# A minibinder against a YCII-related protein

The target was a YCII-related domain-containing protein from Sphingomonadales.

Target sequence: MNTSNKRALRVAVHVPVAPATLAALLGGHRGALEDDPVMARMLAILRAPGALGDFGVYHGVAEIGLGWETFAPSPDANPTLGSAGQIEHSPTVTLVSWIPAEAPAEAIDGALAALMDAHPWEVPVIEVTETRLLVRG

Starting sequence of the 88-residue binder: DVDGEAKVTVEKYKEKEHLIIGKAELELEGKEYEVKLYLYKESKNLLIVSKDIVLPVEVDDYKIVLKGGTAYFKYDGKKYKLEFSKKN

Modelled complex:
């Protein structure tokens, strides 16, 4: 068995979802993922031919993390979700996918820009990390 | 046959070696959206993107975004004819 290291960009998108979406996913109802409007739009970008999925062996692969983002609005803020200076919790699904390093830079930049454009937050959390995947052959 | 029609009016674009990035207005089901276009020149894929809608659209020739033309896509279980035009 031969193994090799493949360089990749790990993209993690923190997607705010409805509380009902998170509850359904925790209850084992996986279809709730595609039914959530924000998540559906993010998945449409990740799954689109020519964007992320056409560059190597990791077509359409995504990991899903369930949880919450926690934050405290600025004391000077006029928040819509809570009180200034108090801790907030927002249901969040972490959507993780990998872009092969050999993908054209313009395709990578376009896919990342599309994720930013589709994200509902003013300051979305999208992490891009250079990594190595250990693969067979 | 199609179940409806949509229109994209391209306001401006930048053509790169492998990608066309544009700003446009999408009309779909009586609603208008300000959208970004991401057209991959080597593939048959156009992404129409906003915070309210994302449509992946297969195109036969990327030049339909530049010069006008027609594509088709499915949305919410319906098939649409999509017309491209350029804003003067």
């Amino acid at each position: 068995m031969n193994t090799s290291n493949k360089r990749a960009l790990r993209v993690a998108v923190h997607v705010p979802v409805a509380p009902a979406t998170l509850a359904a996913l925790l209850g084992g109802h996986r279809g709730a993922l595609e039914d959530d409007p924000v998540m559906a739009r993010m998945l449409a970008i990740l799954r689109a031919p020519g964007a992320l999925g056409d560059f190597g062996v990791y077509h359409g692969v995504a990991e899903i993390g369930l949880g919450w983002e926690t934050f405290a609005p600025s004391p000077d803020a006029n928040p819509t979700l809570g009180s200034a200076g108090q801790i907030e919790h927002s249901p969040t699904v972490t959507l993780v996918s990998w872009i092969p390093a050999e993908a054209p830079a313009e395709a990578i930049d376009g896919a990342l820009a599309a994720l930013m454009d589709a994200h509902p937050w003013e300051v979305p959390v999208i992490e891009v990390t250079e990594t190595r995947l250990l693969v067979r052959g | 046959d199609v179940d409806g029609e949509a229109k994209v009016t391209v306001e401006k674009y930048k053509e790169k070696e492998h990608l066309i990035i544009g700003k446009a207005e999408l009309e779909l089901e009586g609603k208008e959206y300000e959208v970004k276009l991401y057209l991959y020149k080597e593939s048959k894929n156009l992404l129409i993107v906003s915070k309210d809608i994302v449509l992946p659209v297969e195109v036969d020739d990327y030049k339909i975004v530049l010069k006008g033309g027609t594509a088709y896509f499915k949305y919410d279980g319906k098939k649409y004819k999509l017309e491209f035009s350029k804003k003067n």

The site on the target comprised two alanine-rich helical stretches, Arg41 to Ile45 and Glu106 to Ala118, and their adjoining loops. Its surface was largely nonpolar, with charges at Arg41, Glu106 and Asp117. All structures and binding outcomes described here were computed rather than measured.

## Tryptophan in place of Asp52

With tryptophan in place of Asp52, predicted binding came out far weaker than for the running best, then the starting design. The binder's loop aspartate had only grazed target Arg41, and the mutant could not be placed reliably. The bulky indole may not have fitted, or the negative charge may have been useful near the arginine.

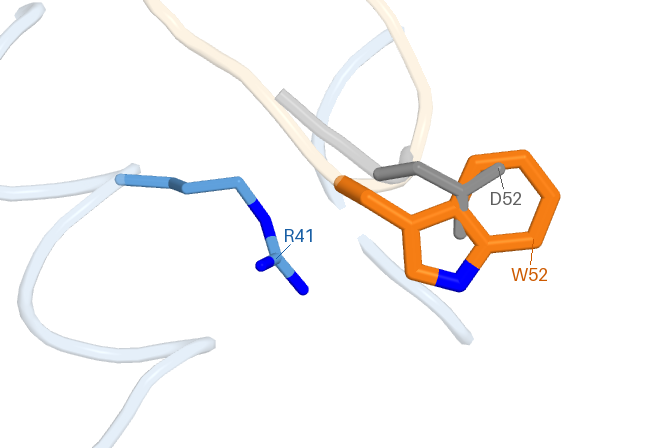
Tryptophan (orange) in place of Asp52 (gray), overlaid on the earlier pose, with target Arg41 (blue). These views use one predicted model apiece and draw its polar contacts as dashes; the text goes by what most predictions agree on, which may be fewer bonds.

## Alanine in place of Lys51

The Ala51 mutant was expected to bind far less avidly than the running best. Lys51 had hydrogen-bonded through its backbone to target Arg41, and no dependable complex emerged without it. Alanine could make the same bond, so the long side chain or its charge probably mattered too.

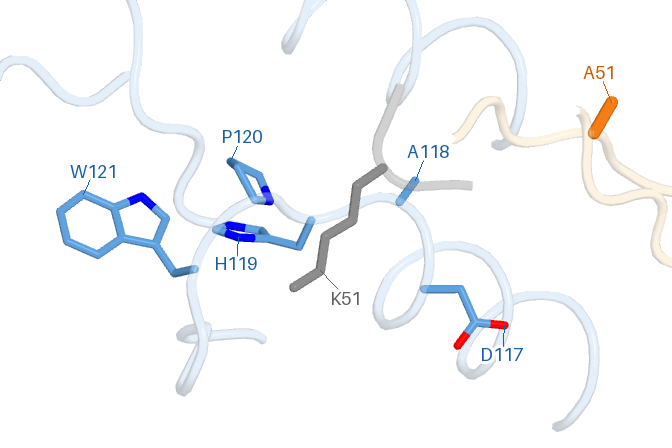
Alanine in place of Lys51, overlaid on the earlier pose beside target Asp117 to Trp121.

## Glutamate in place of Val54

Introducing glutamate in place of Val54 greatly decreased predicted affinity. The valine had rested against target Arg41 and Ile45, whereas the mutant's position was uncertain. Burying a carboxylate by the isoleucine probably cost more than the arginine could repay.

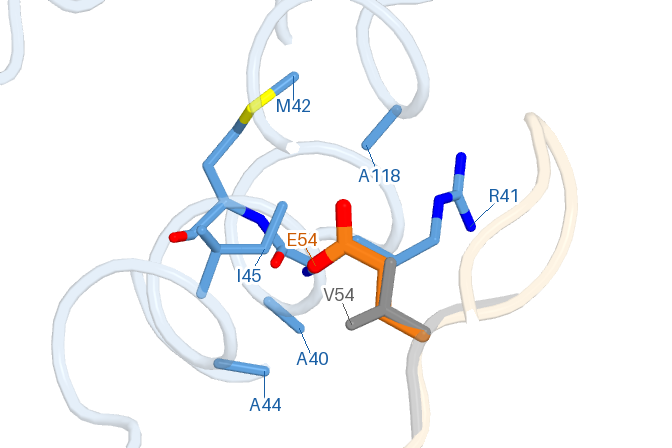
Glutamate in place of Val54, overlaid on the earlier pose near target Arg41, Ala44 and Ile45.

## Threonine in place of Ser43

The Thr43 mutant seemed, in the prediction, to bind more strongly than the running best, and was carried forward. The loop serine had brushed target Pro49, and threonine also reached Gly50. Its extra methyl group may have improved the fit, though such light contacts explained little.

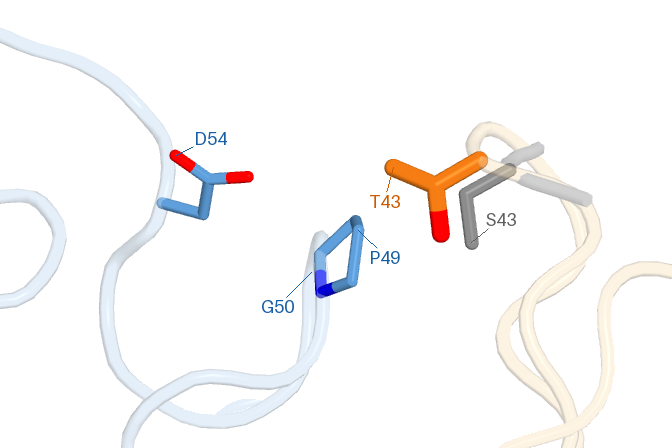
Threonine in place of Ser43, with target Pro49, Gly50 and Asp54.

## Aspartate in place of Pro56

With aspartate in place of Pro56, computed binding was far weaker than for the running best. Proline had lightly touched target Ala44 and Ala48, and the mutant found no convincing orientation. These alanines presumably offered a charge nothing in exchange for lost water.

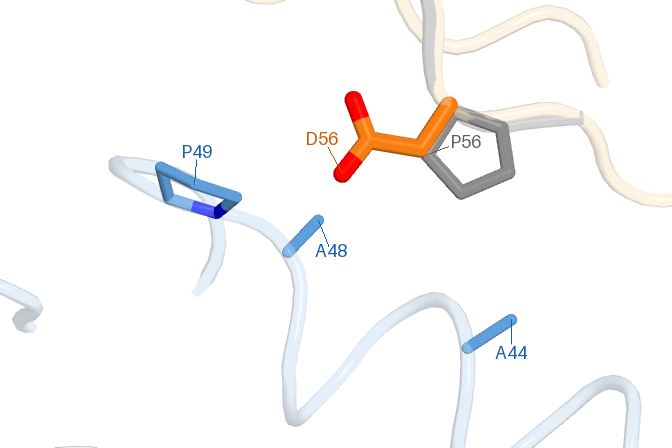
Aspartate in place of Pro56, overlaid on the earlier pose near target Ala44, Ala48 and Pro49.

## Alanine in place of Pro56

The Ala56 mutant was expected to bind much as the running best did, and proline stayed. Alanine kept the faint contacts with target Ala44 and Ala48, suggesting that a small nonpolar side chain sufficed.

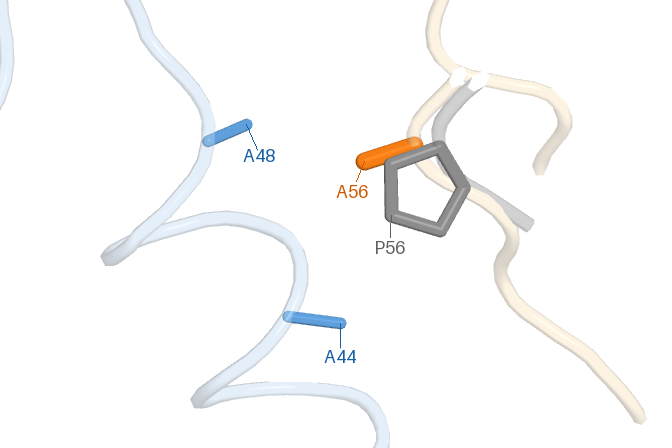
Alanine in place of Pro56, with target Ala44 and Ala48.

## Tyrosine in place of Leu19

Introducing tyrosine in place of Leu19 sharply lowered modelled affinity. Leucine had lain against target Glu106; tyrosine also reached Ala107 and Gly110, and binder Lys36 gained a salt bridge to target Asp117. These added contacts did not explain the loss.

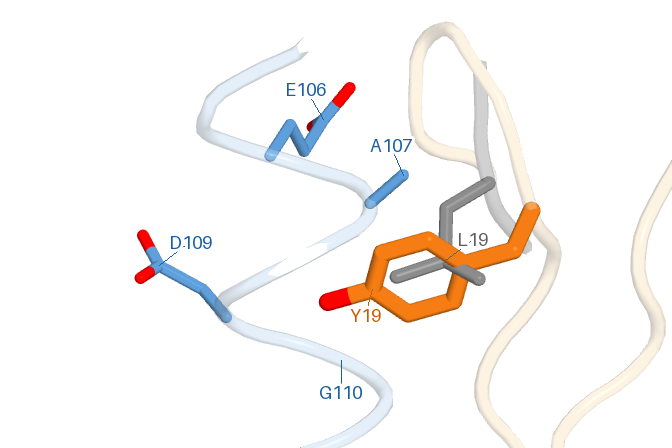
Tyrosine in place of Leu19, with target Glu106, Ala107, Asp109 and Gly110.

## Isoleucine in place of Val49, glycine in place of Ile53

This double mutant appeared, as modelled, to bind far less strongly than the running best, and had no reliable placement. Val49 had nestled against target Ala114, Asp117 and Ala118, while Ile53 skimmed target Arg41. Crowding by isoleucine or loosening of a strand by glycine could each have been responsible.

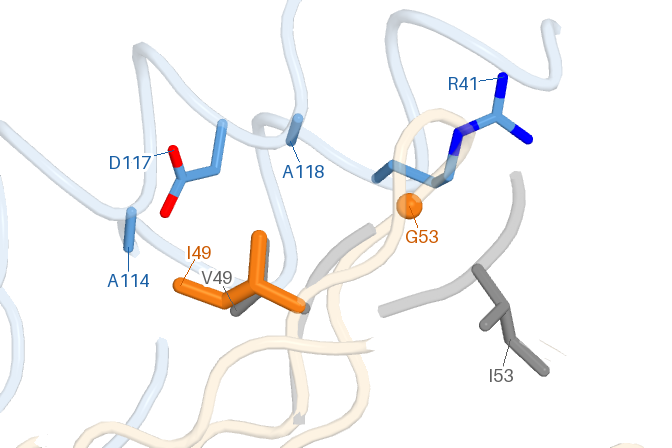
Isoleucine and glycine in place of Val49 and Ile53, overlaid on the earlier pose near target Arg41, Ala114, Asp117 and Ala118.

## Histidine in place of Glu17, isoleucine in place of Leu19

With these substitutions, predicted binding came out far weaker than for the running best. Glu17 had made a backbone hydrogen bond to target Glu106 despite their like charges, and Leu19 had leaned on the same residue. The mutant's binding mode was unresolved, and neither substitution could be blamed alone.

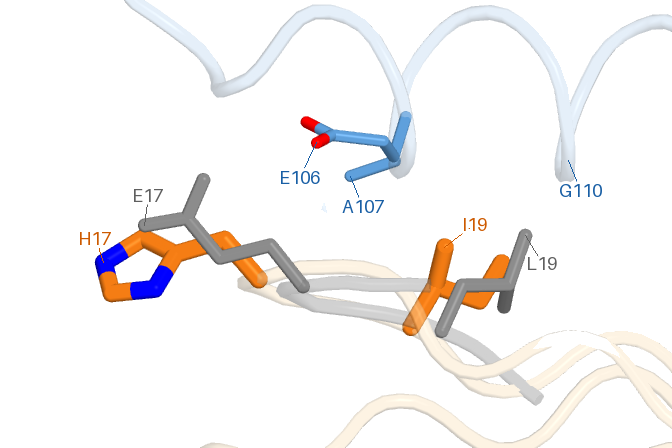
Histidine and isoleucine in place of Glu17 and Leu19, with target Glu106, Ala107 and Gly110.

## Glutamate in place of Lys14, tyrosine in place of Lys79

This mutant was predicted to bind more avidly than the running best, and both substitutions were kept. Neither position touched the target consistently, before or after, so any effect was presumably indirect, perhaps through the fold or overall charge.

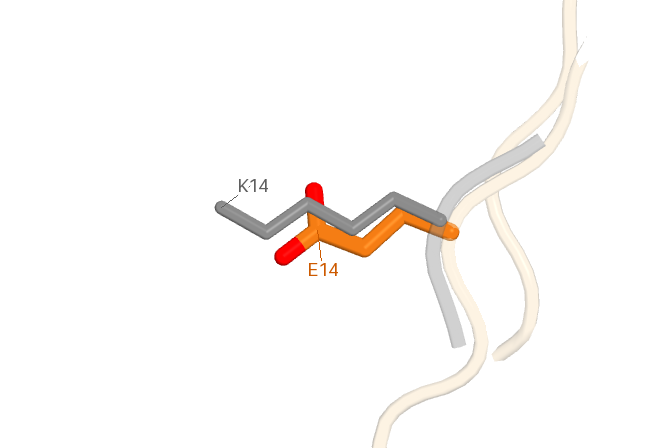
Glutamate in place of Lys14, with no target residue close enough to show.

## Arginine in place of Glu17, methionine in place of Lys51

Introducing this pair greatly decreased computed affinity. Arg17 kept the backbone bond to target Glu106 and removed the like-charge pairing. Met51 preserved contacts with target Arg41 and Pro120 and added a bond between its backbone and that of target Asp117. These apparently favorable contacts left the decline unexplained.

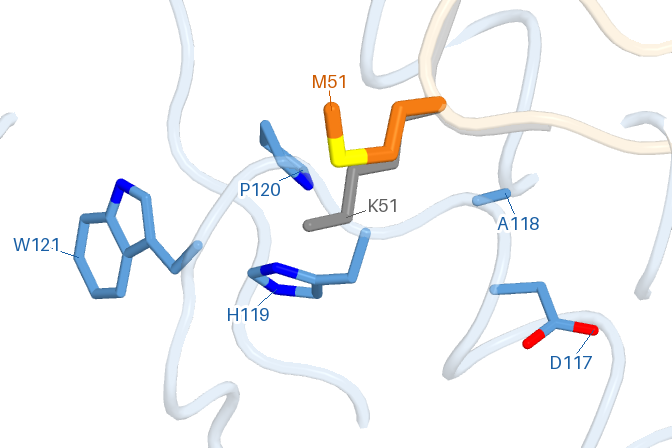
Methionine in place of Lys51, with target Asp117 to Trp121.

## Tyrosine in place of His18

The Tyr18 mutant seemed, by prediction, to bind less strongly than the running best. Histidine had fitted against target Pro104 and Glu106. Tyrosine kept the proline contact and the backbone bond to Glu106 but no longer lay against that glutamate. This loss may have outweighed a new hydrogen bond from binder Thr43 to the backbone of target Pro49.

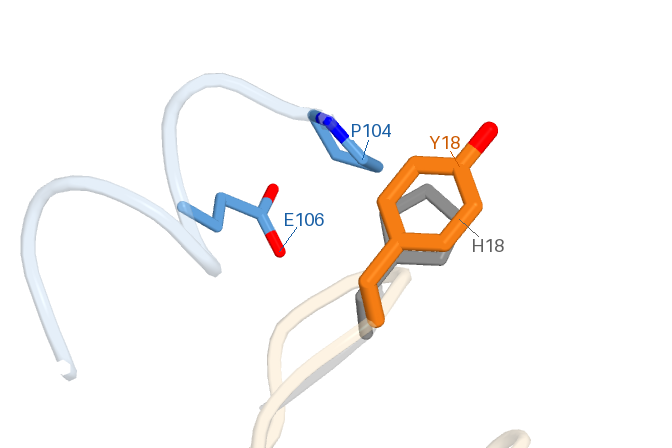
Tyrosine in place of His18, with target Pro104 and Glu106.

## Phenylalanine in place of Glu17, serine in place of Asp52

With this pair, modelled binding was far weaker than for the running best. The backbones of Glu17 and Asp52 had bonded to target Glu106 and Arg41, respectively, and the mutant gave no trustworthy complex. Either binder loop may have been disturbed.

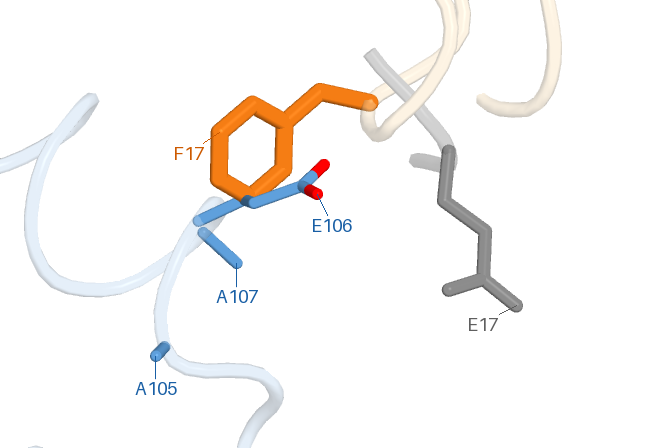
Phenylalanine in place of Glu17, overlaid on the earlier pose near target Ala105, Glu106 and Ala107.

## Arginine in place of Ile53

The Arg53 mutant was expected to bind far less avidly than the running best. Both side chains merely grazed target Arg41, but binder Val49 lost its contact with target Ala114. Repulsion between the arginines may have shifted the sheet.

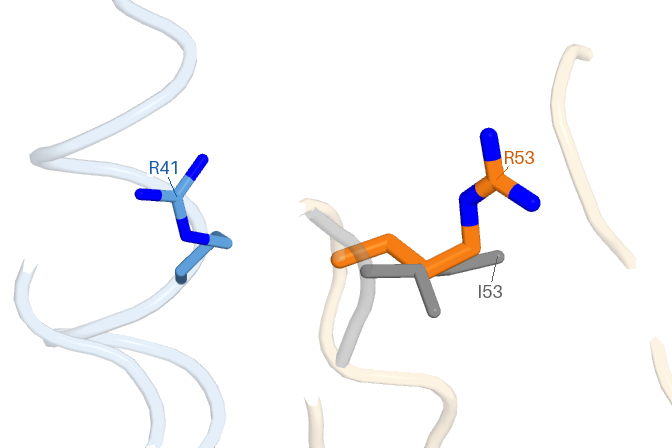
Arginine in place of Ile53, with target Arg41.

## Serine in place of Thr43, lysine in place of Tyr79

Introducing these reversions left predicted affinity about unchanged, and the running best kept Thr43 and Tyr79. Serine lost a faint contact with target Pro49, while position 79 still made no steady contact. Only Glu14 distinguished this mutant from the start, suggesting that it accounted for much of the gain so far.

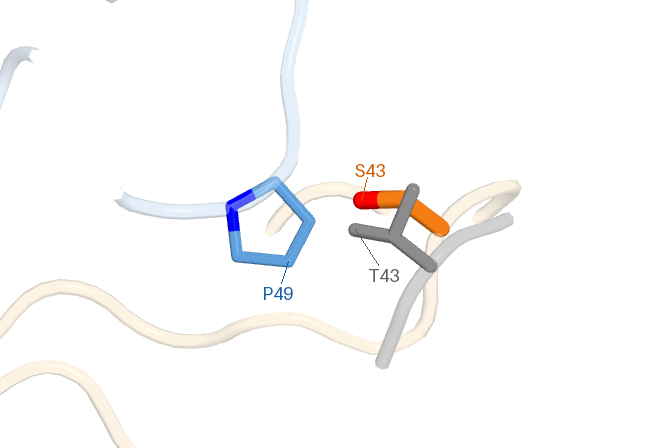
Serine in place of Thr43, with target Pro49.

## Lysine in place of Asn45

The Lys45 mutant appeared, as computed, to bind less strongly than the running best. Both residues sat against target Pro49, so the contacts gave no clear reason. A long, charged side chain may have suited that nonpolar ring less than a compact amide.

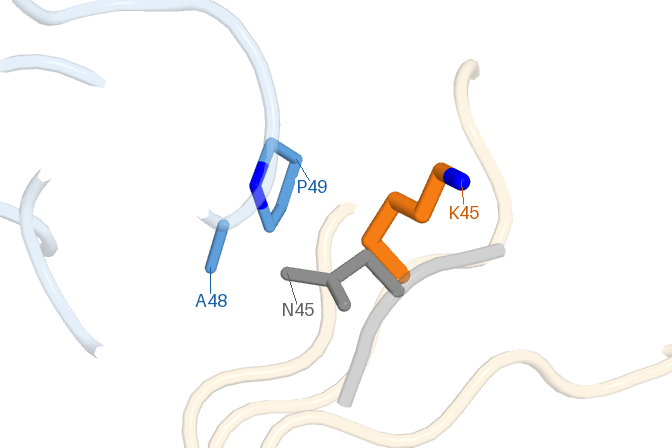
Lysine in place of Asn45, with target Ala48 and Pro49.

## Proline in place of Glu17, serine in place of Asp52

With these substitutions, predicted binding came out weaker than for the running best. Proline, which lacks an amide hydrogen, touched target Glu106 but lost the backbone bond, while Ser52 kept the bond to target Arg41. Alongside Ser52, proline cost less than phenylalanine had, though the serine's own share remained unknown.

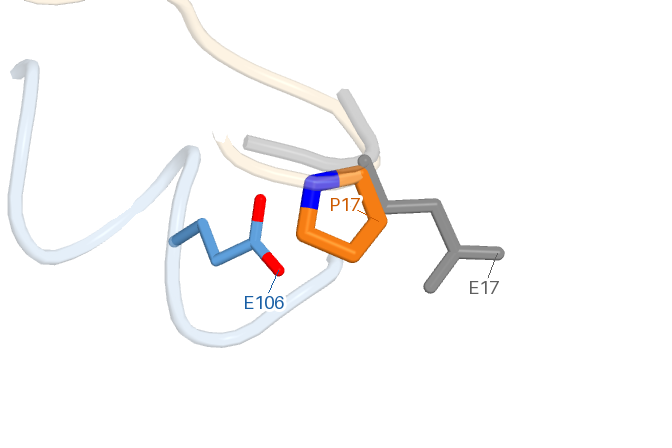
Proline in place of Glu17, with target Glu106.

## Serine in place of Val54

The Ser54 mutant was expected to bind far less avidly than the running best. Valine had covered target Arg41, Ala44 and Ile45, and the mutant could not be positioned with confidence. Together with the glutamate result, this pointed to a need for nonpolar bulk.

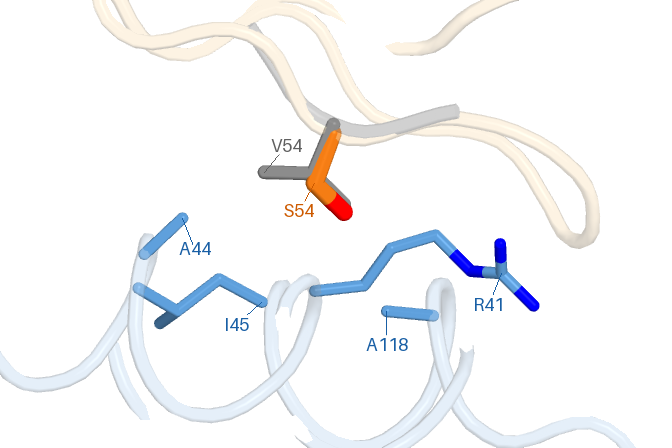
Serine in place of Val54, overlaid on the earlier pose near target Arg41, Ala44, Ile45 and Ala118.

## Phenylalanine in place of Tyr40

Introducing phenylalanine in place of Tyr40 increased predicted affinity, and the substitution was retained. Tyrosine had contacted target Ala107 and hydrogen-bonded to the backbone of Ala111. Phenylalanine gave up that bond and lay across target Ala107, Gly110 and Ala111. Without its hydroxyl, the ring probably settled better on this flat, nonpolar helix face.

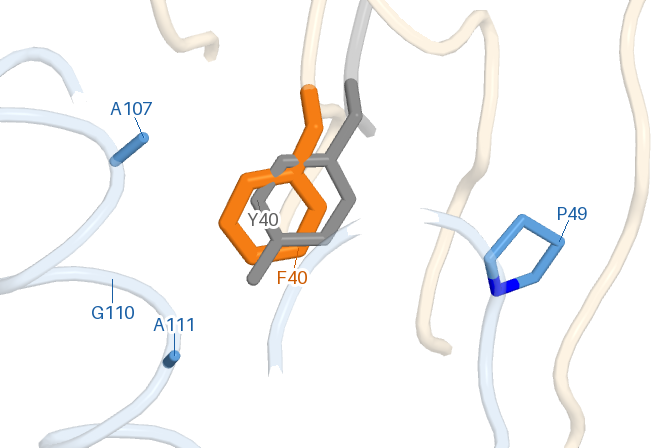
Phenylalanine in place of Tyr40, with target Pro49, Ala107, Gly110 and Ala111.

## The final design and the target's preferences

The best design carried Glu14, Phe40, Thr43 and Tyr79. It was predicted to bind far more strongly than the start, with a confidently modelled interface.

Final sequence: DVDGEAKVTVEKYEEKEHLIIGKAELELEGKEYEVKLYLFKETKNLLIVSKDIVLPVEVDDYKIVLKGGTAYFKYDGKYYKLEFSKKN

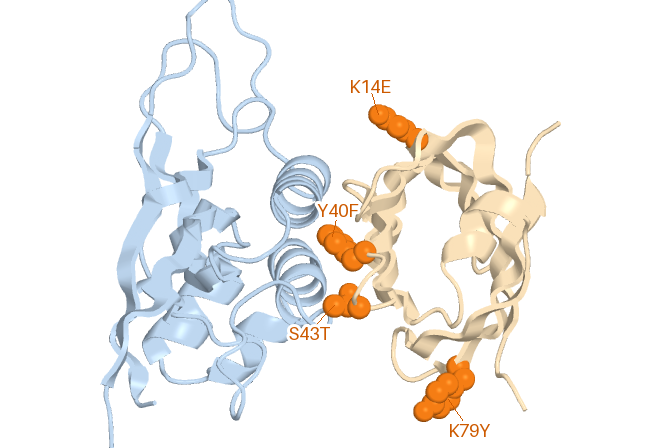
The final complex, with the target pale blue, the binder pale orange and the substituted side chains as orange spheres.

The predictions favored nonpolar side chains on the binder's strands covering the target's small helical residues. Phe40 lay over target Ala107 to Ala111, Val49 over Ala114 and Ala118, and Val54 over Arg41, Ala44 and Ile45. Binder Tyr38, hydrogen-bonded to target Asp117, and binder Leu47, against target Ile45, shared this surface but were never varied. At the edges, position 56 accepted proline or alanine, and position 45 preferred asparagine to lysine.

The predictions also favored keeping the binder loops that held charged target residues through backbone bonds: Glu17 and His18, flanked by Lys16 and Leu19, at target Glu106, and Lys51, followed by Asp52, at target Arg41. They disfavored polar residues at binder position 54, aspartate at 56, arginine at 53, alanine at 51 and large aromatic replacements at 18, 19 or 52. An added hydrogen bond or salt bridge was no guarantee of stronger predicted binding.